Scientist: The target is the chromosomal replication initiator DnaA C-terminal domain-containing protein from Paracoccus: MTPAQIEEARAIAAQPGRAAVMRAIRDVSAQSGVPVGAIMGHDRRPRIVAARHLAMRVAHDAGVPLAEIGRVMGRDHTSVMHAVRKSPIRTEVRG

The starting design is an 84-residue minibinder: MSEEDKKLLRIAKRLLREARRKAKKSKKARKLLKKMEKIVEEAERTGKLTKPIKLRHLVYLQMIIDRADKPEEFDKYEKDFEGW

This is the structural model for those sequences.
């Protein structure tokens, strides 16, 4: 395969994840009244931050990896992981 | 229930679990949670949503998750829950 064919295959494989993230952002934006640009930006007002975190959760529930969500939204994957999981992981499984 | 309704219910249940943990110190947050708890419990019992779960409601749950462990700050955002 040529380098161009490899890049095209990667772009095609990545499109469903990007589309899922953008759909999540648009859905949250439409129902919350928070503009798409605010969800993708760095505004720290509580409703905007919550809309941003919910969009990340919706995308993650749709199967998009945290790193890909981060790439689409311009955020480090650790930021995305924190937003999706708001508590430390407990390793205790039974009591 | 539609597939979208089932998806939103699944997310709401997960967010409610987290929100309850964060709301332990905020009586206002716990009161806000009771409305969503009732909707989810009825849906689980009957298999039907008597009131649609909207993403707007899930944003409100997420605000509780983000802020309710600090009630002094959280209680300032009461107006952000209009339409809850």
């Amino acid at each position: 395969m040529t380098p161009a064919q490899i890049e095209e295959a990667r772009a095609i494989a990545a499109q469903p994840g990007r589309a899922a993230v953008m759909r999540a952002i648009r859905d949250v934006s439409a129902q919350s009244g928070v503009p798409v640009g605010a969800i993708m930006g760095h505004d720290r007002r509580p409703r905007i931050v919550a809309a941003r975190h919910l969009a990340m959760r919706v995308a993650h529930d749709a199967g998009v990896p945290l790193a890909e969500i981060g790439r689409v939204m311009g955020r480090d994957h650790t930021s995305v992981m924190h937003a999706v999981r708001k508590s430390p992981i407990r390793t205790e499984v039974r009591g | 229930m539609s597939e979208e309704d089932k998806k939103l219910l699944r997310i709401a249940k997960r967010l409610l679990r987290e929100a309850r943990r964060k709301a332990k110190k905020s009586k206002k947050a716990r009161k806000l949670l009771k409305k969503m708890e009732k909707i989810v419990e009825e849906a689980e019992r009957t298999g039907k949503l008597t009131k649609p779960i909207k993403l707007r409601h899930l944003v409100y749950l997420q605000m509780i998750i983000d802020r309710a462990d600090k009630p002094e700050e959280f209680d300032k955002y009461e107006k952000d829950f209009e339409g809850w």

Where do they meet?

Colleague: The site is mostly helical, including target D27 to S32 and P46 to D61, with a loop at K86 to P88. The binder faces it with helices 1, 3 and 4. All structures and outcomes here are computed predictions about that interface, not measurements. Each design is compared with the baseline, the best so far.

Scientist: Binder Q62, in helix 3, rests against target A50 and H53 and hydrogen-bonds to R57. Is Q62E a stronger or weaker binder than the start?

Colleague: Weaker, by prediction, so Q62 stays. No reliable bound arrangement emerges. Glutamate keeps roughly the same shape, but its charge may be costly to bury, even near target R57.

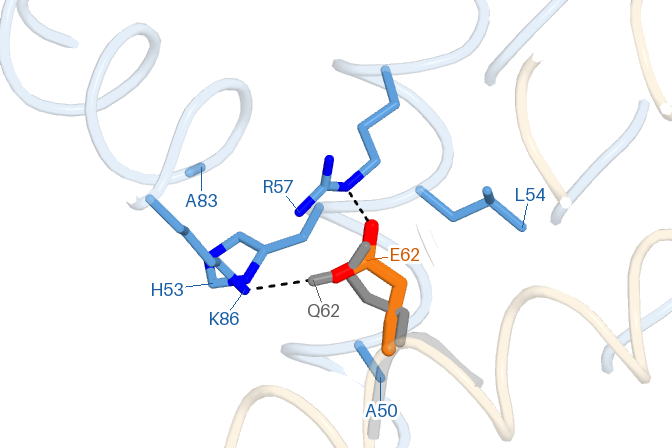
Q62E, with the old side chain gray, the new one orange, and target residues including A50, H53 and R57 blue. Only one of the repeated predictions is pictured each time, with dashes for its possible hydrogen bonds; the text follows the consensus of the predictions, so the two can differ.

Scientist: Binder K54, in a loop, just grazes target Q31. Is K54Y likely to gain or lose affinity?

Colleague: Likely to lose it, and the baseline stands. The model cannot place this design with confidence. Such a faint original contact doesn't explain why.

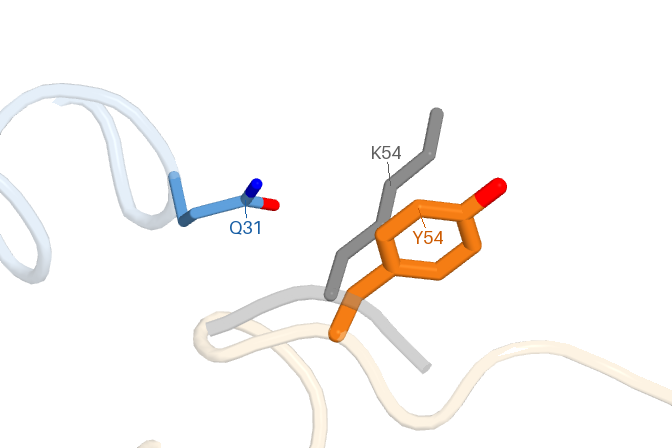
K54Y beside target Q31.

Scientist: Binder V59, in helix 3, packs against target A50, A51 and L54. Is V59A a stronger binder?

Colleague: Yes, it is predicted to be stronger and becomes the baseline. Alanine only brushes target A50 and L54, while binder L55 now reaches target L54 and binder R21 loses its hydrogen bond to target S87. A smaller side chain may let the helix settle differently.

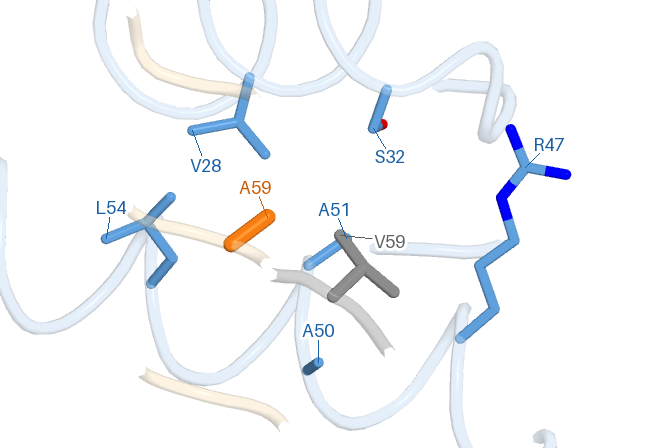
V59A facing target A50, A51 and L54.

Scientist: Binder I11, in helix 1, lies against target V58 and D61, and binder R56, in helix 3, skims target Q31. Does I11Y/R56S bring about stronger binding than the baseline's?

Colleague: No, predicted binding weakens greatly, and neither replacement is kept. The bound position is uncertain. Tyrosine may be too bulky against the target helix, but its effect cannot be separated from that of losing arginine.

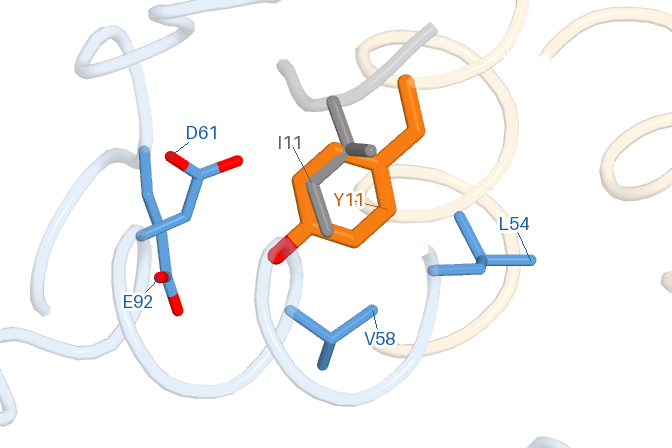
I11Y near target L54, V58 and D61.

Scientist: Binder R21, in helix 1, now sits near the similarly charged target R85. Is R21E stronger or weaker than the baseline?

Colleague: Stronger in the prediction, so it is carried forward with V59A. The glutamate finds no lasting partner on the target. The gain probably comes from removing repulsion and presenting a negative charge to a positive region.

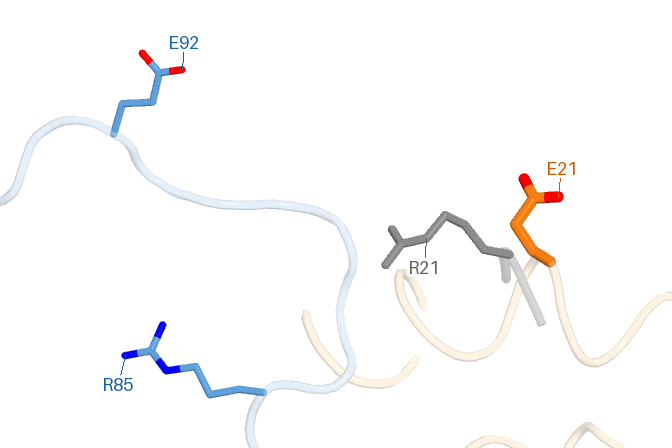
R21E with target R85 and E92.

Scientist: In helix 3, binder A59 lightly touches target A50 and L54, and binder M63 rests on target A50. Would A59V/M63A gain or lose affinity?

Colleague: It is expected to gain, making the baseline R21E/M63A relative to the start. The restored valine packs against target A50 and L54, while A63 hardly reaches A50. Binder R56 gains packing and a hydrogen bond with target Q31, although binder L55 leaves target L54 and binder Y77 leaves target P46. Perhaps trimming either 59 or 63 eases crowding around target A50, but no design tests M63A alone.

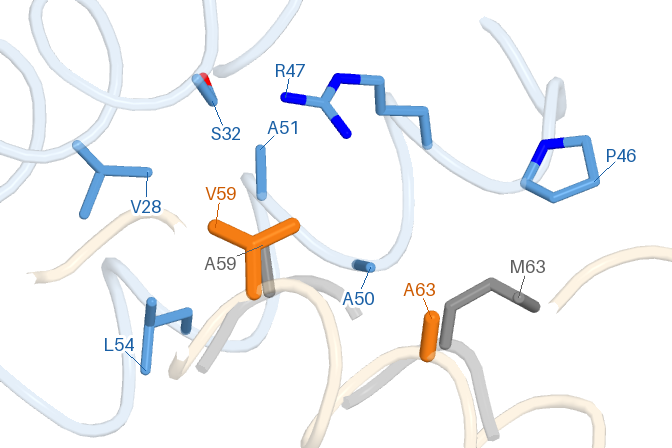
A59V/M63A opposite target residues including A50, A51 and L54.

Scientist: Binder L55, in helix 3, nestles against target D27, V28 and Q31, and its neighbour R56 has that bond to Q31. Is L55R/R56E a stronger binder?

Colleague: No, it is modelled as far weaker and is dropped. There is no dependable complex to inspect. Losing leucine's nonpolar packing could hurt, as could placing glutamate near target D27.

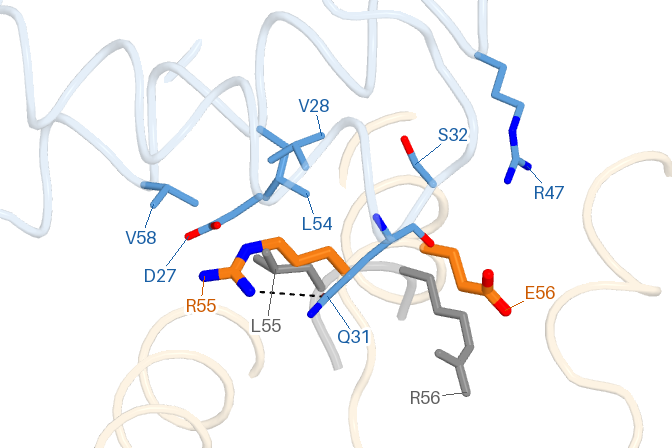
L55R/R56E near target D27, V28 and Q31.

Scientist: Binder E21 has no steady partner, while binder Y77, in helix 4, leans on target R47. Does E21L/Y77I strengthen binding?

Colleague: No, computed binding weakens sharply, so the baseline holds. Neither new side chain keeps a target contact, and binder R56 lets go of target Q31. Gains elsewhere, including a hydrogen bond from binder D80 to the target R47 backbone, don't compensate. The lost negative charge, the lost aromatic ring, or both may be responsible.

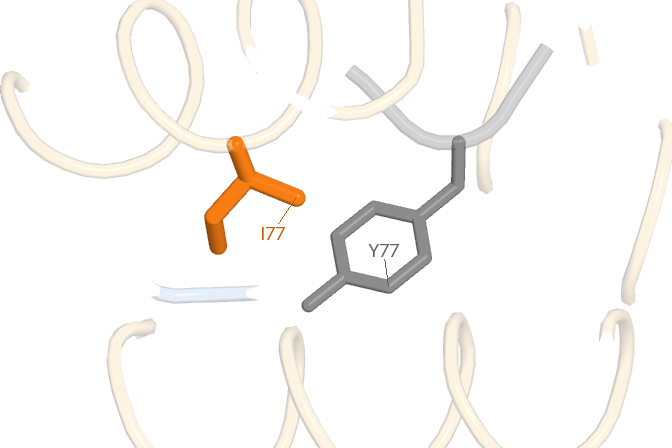
Y77I, with the old binder laid onto the new pose and no target residue close enough to draw.

Scientist: Binder E18, in helix 1, forms a salt bridge with target R57, packs against K86 and S87, and hydrogen-bonds to the S87 backbone. Binder A63 grazes target A50. Is E18K/A63F stronger or weaker than the baseline?

Colleague: Much weaker, the prediction says, and it is set aside. Lysine turns to target R85, packing there and bonding to its backbone, while phenylalanine meets target P46. The bridge to R57 disappears, as do binder D80's bridge to target R47 and binder R56's contacts with target Q31. Charge reversal is a plausible cause, though bulk at 63 may contribute.

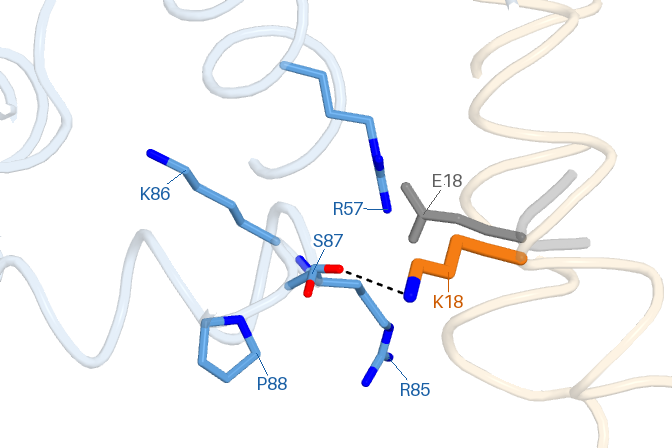
E18K among target R57, R85, K86 and S87.

Scientist: Binder Q62 still touches target A50 and H53 and bonds to R57. Is Q62M likely to gain or lose affinity?

Colleague: Likely to lose a great deal, so glutamine remains. The predicted placement is unreliable. Methionine is similarly long and flexible, but lacks the amide that presumably suits target R57.

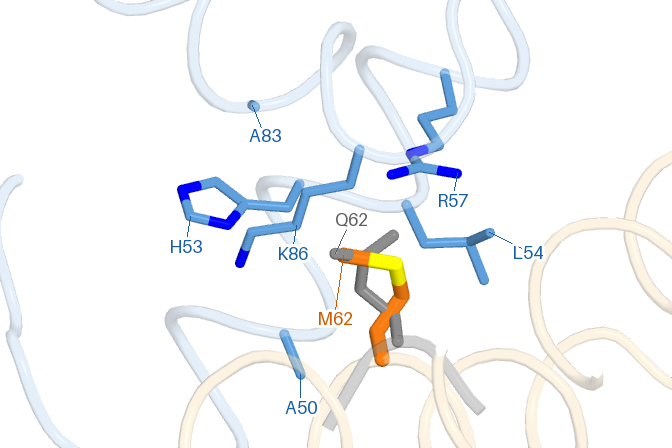
Q62M with target A50, H53 and R57.

Scientist: Binder D80, in helix 4, makes a salt bridge with target R47. Is D80N a stronger binder?

Colleague: No, it is predicted to be far weaker and isn't kept. Asparagine makes only glancing contact with R47, and binder R56 loses its hydrogen bond to target Q31. Binder L55 gains a backbone bond to Q31, and binder V59 reaches target A51. Since asparagine nearly matches aspartate in size, the missing charge is the likely cause.

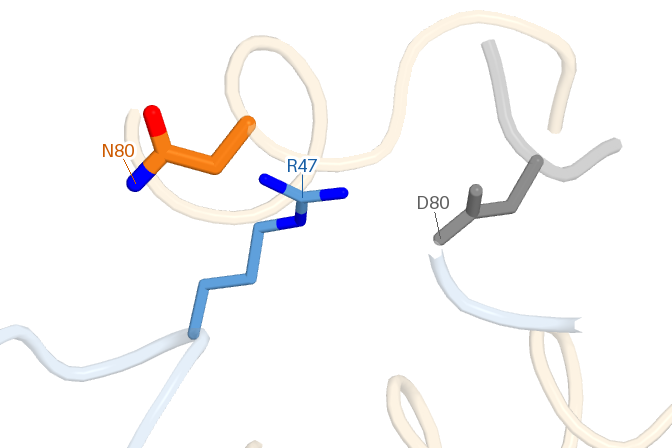
D80N beside target R47, with the old binder laid onto the new pose.

Scientist: Binder D66 hydrogen-bonds to target H53, one helical turn from where binder Q62 meets target A50, H53 and R57. Does Q62F/D66E produce stronger binding?

Colleague: No, modelled binding falls steeply, leaving the baseline unchanged. No trustworthy bound structure results. Phenylalanine removes the amide and adds bulk, while the longer acid may fit target H53 poorly; their shares are unknown.

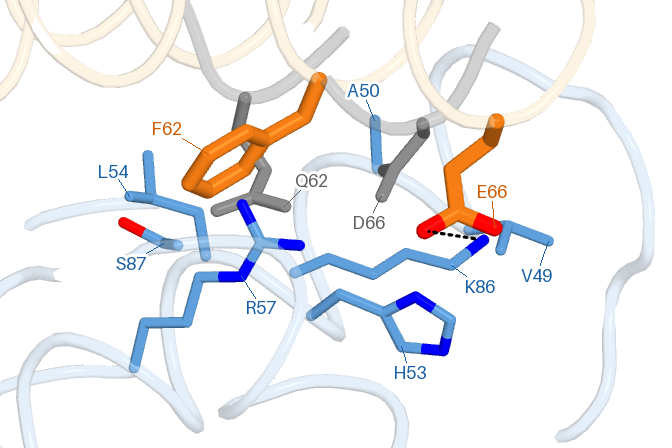
Q62F/D66E near target A50, H53, R57 and K86.

Scientist: Q62I puts a branched side chain where that glutamine contacts target A50, H53 and R57. Is it stronger or weaker than the baseline?

Colleague: Far weaker in the model, so it is discarded. Its position on the target is unresolved. Isoleucine cannot make the side-chain hydrogen bond, and together the replacements here suggest a need for a neutral, polar group.

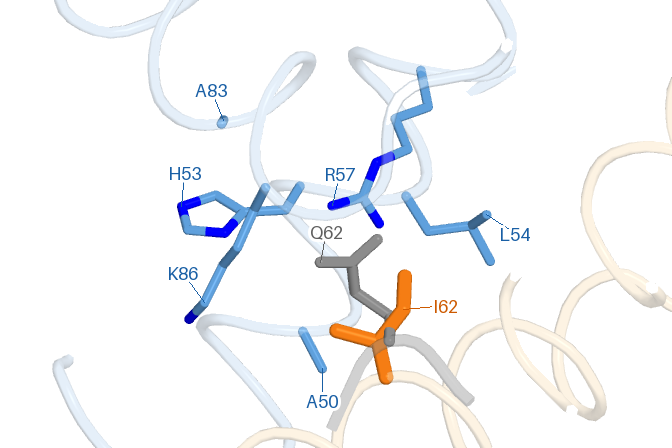
Q62I facing target A50, H53 and R57.

Scientist: In helix 1, binder R17 brushes target P88, while binder E18 bridges to target R57 and holds the loop at K86 and S87. Would R17F/E18Q gain or lose affinity?

Colleague: It is expected to lose affinity, and both stay as they were. Phenylalanine has no stable target contact. Glutamine keeps a hydrogen bond to R57 but not the salt bridge or loop contacts, and binder D80 loses its bridge to target R47. This fits a preference for an acid at 18, though neither replacement of E18 comes alone.

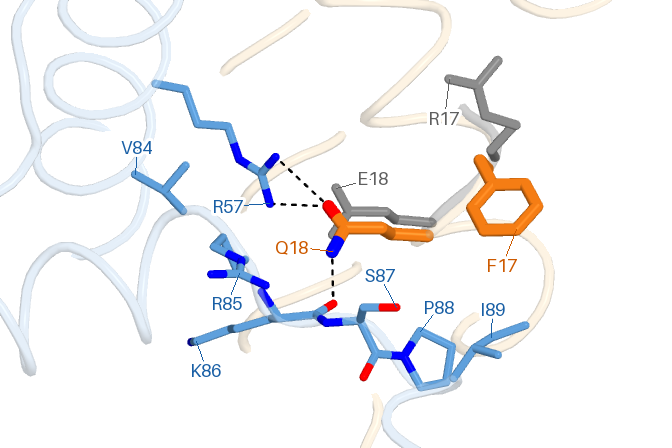
R17F/E18Q with target R57, K86, S87 and P88.

Scientist: Binder I65, in helix 3, makes slight contact with target R57. Is I65W a stronger binder?

Colleague: No, its predicted binding is much weaker, so isoleucine stays. Tryptophan lies against target K86, and binder R56 loses its hydrogen bond to target Q31. The large ring may shift the helix enough to disturb its other end.

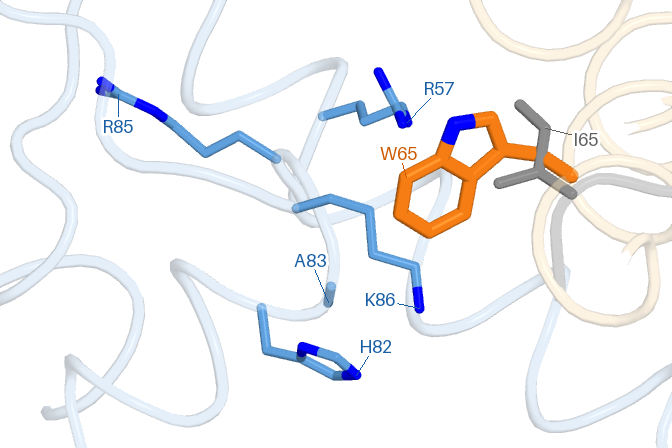
I65W near target R57 and K86.

Scientist: Binder E73, in helix 4, sits against target P46. Does E73L bring about stronger binding than the baseline's?

Colleague: No, computed binding weakens greatly, and it is not adopted. Leucine still packs against P46, so the contacts don't explain the loss. The negative charge might matter near target R47.

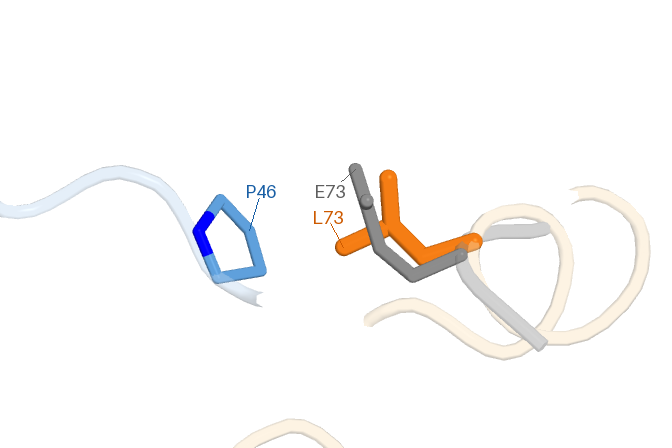
E73L beside target P46.

Scientist: Which design comes out best overall?

Colleague: R21E/M63A, which has a confidently modelled interface and is predicted to bind far better than the start: MSEEDKKLLRIAKRLLREAREKAKKSKKARKLLKKMEKIVEEAERTGKLTKPIKLRHLVYLQAIIDRADKPEEFDKYEKDFEGW

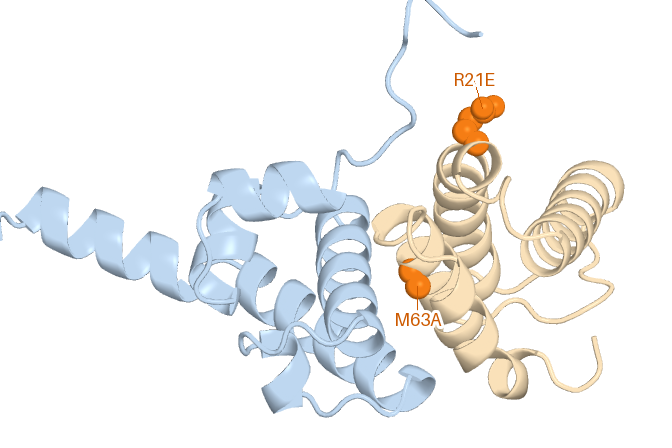
The whole final complex, with the target pale blue, the binder pale orange, and the R21E/M63A side chains as orange spheres.

Scientist: What does this target want from a binder?

Colleague: The predictions favor nonpolar packing alongside well-placed polar groups. Binder I11, L55, L58 and V59 supply aliphatic side chains for target V28, A50, L54 and V58. Binder Q62 offers a neutral amide to target R57, while binder R56 and D66 hydrogen-bond to target Q31 and H53, respectively.

They also favor acids facing the target's arginines: binder D80 at R47, E21 in place of an arginine near R85 and, less cleanly shown, E18 at R57. Binder E73 is worth keeping, and probably Y77, with a small residue at 63 when 59 is valine. They argue against positive charge at binder 18 or 21, replacing Q62, neutralizing D80 or E73, and placing large aromatic rings at binder 54 or 65, and possibly at 11 or 63.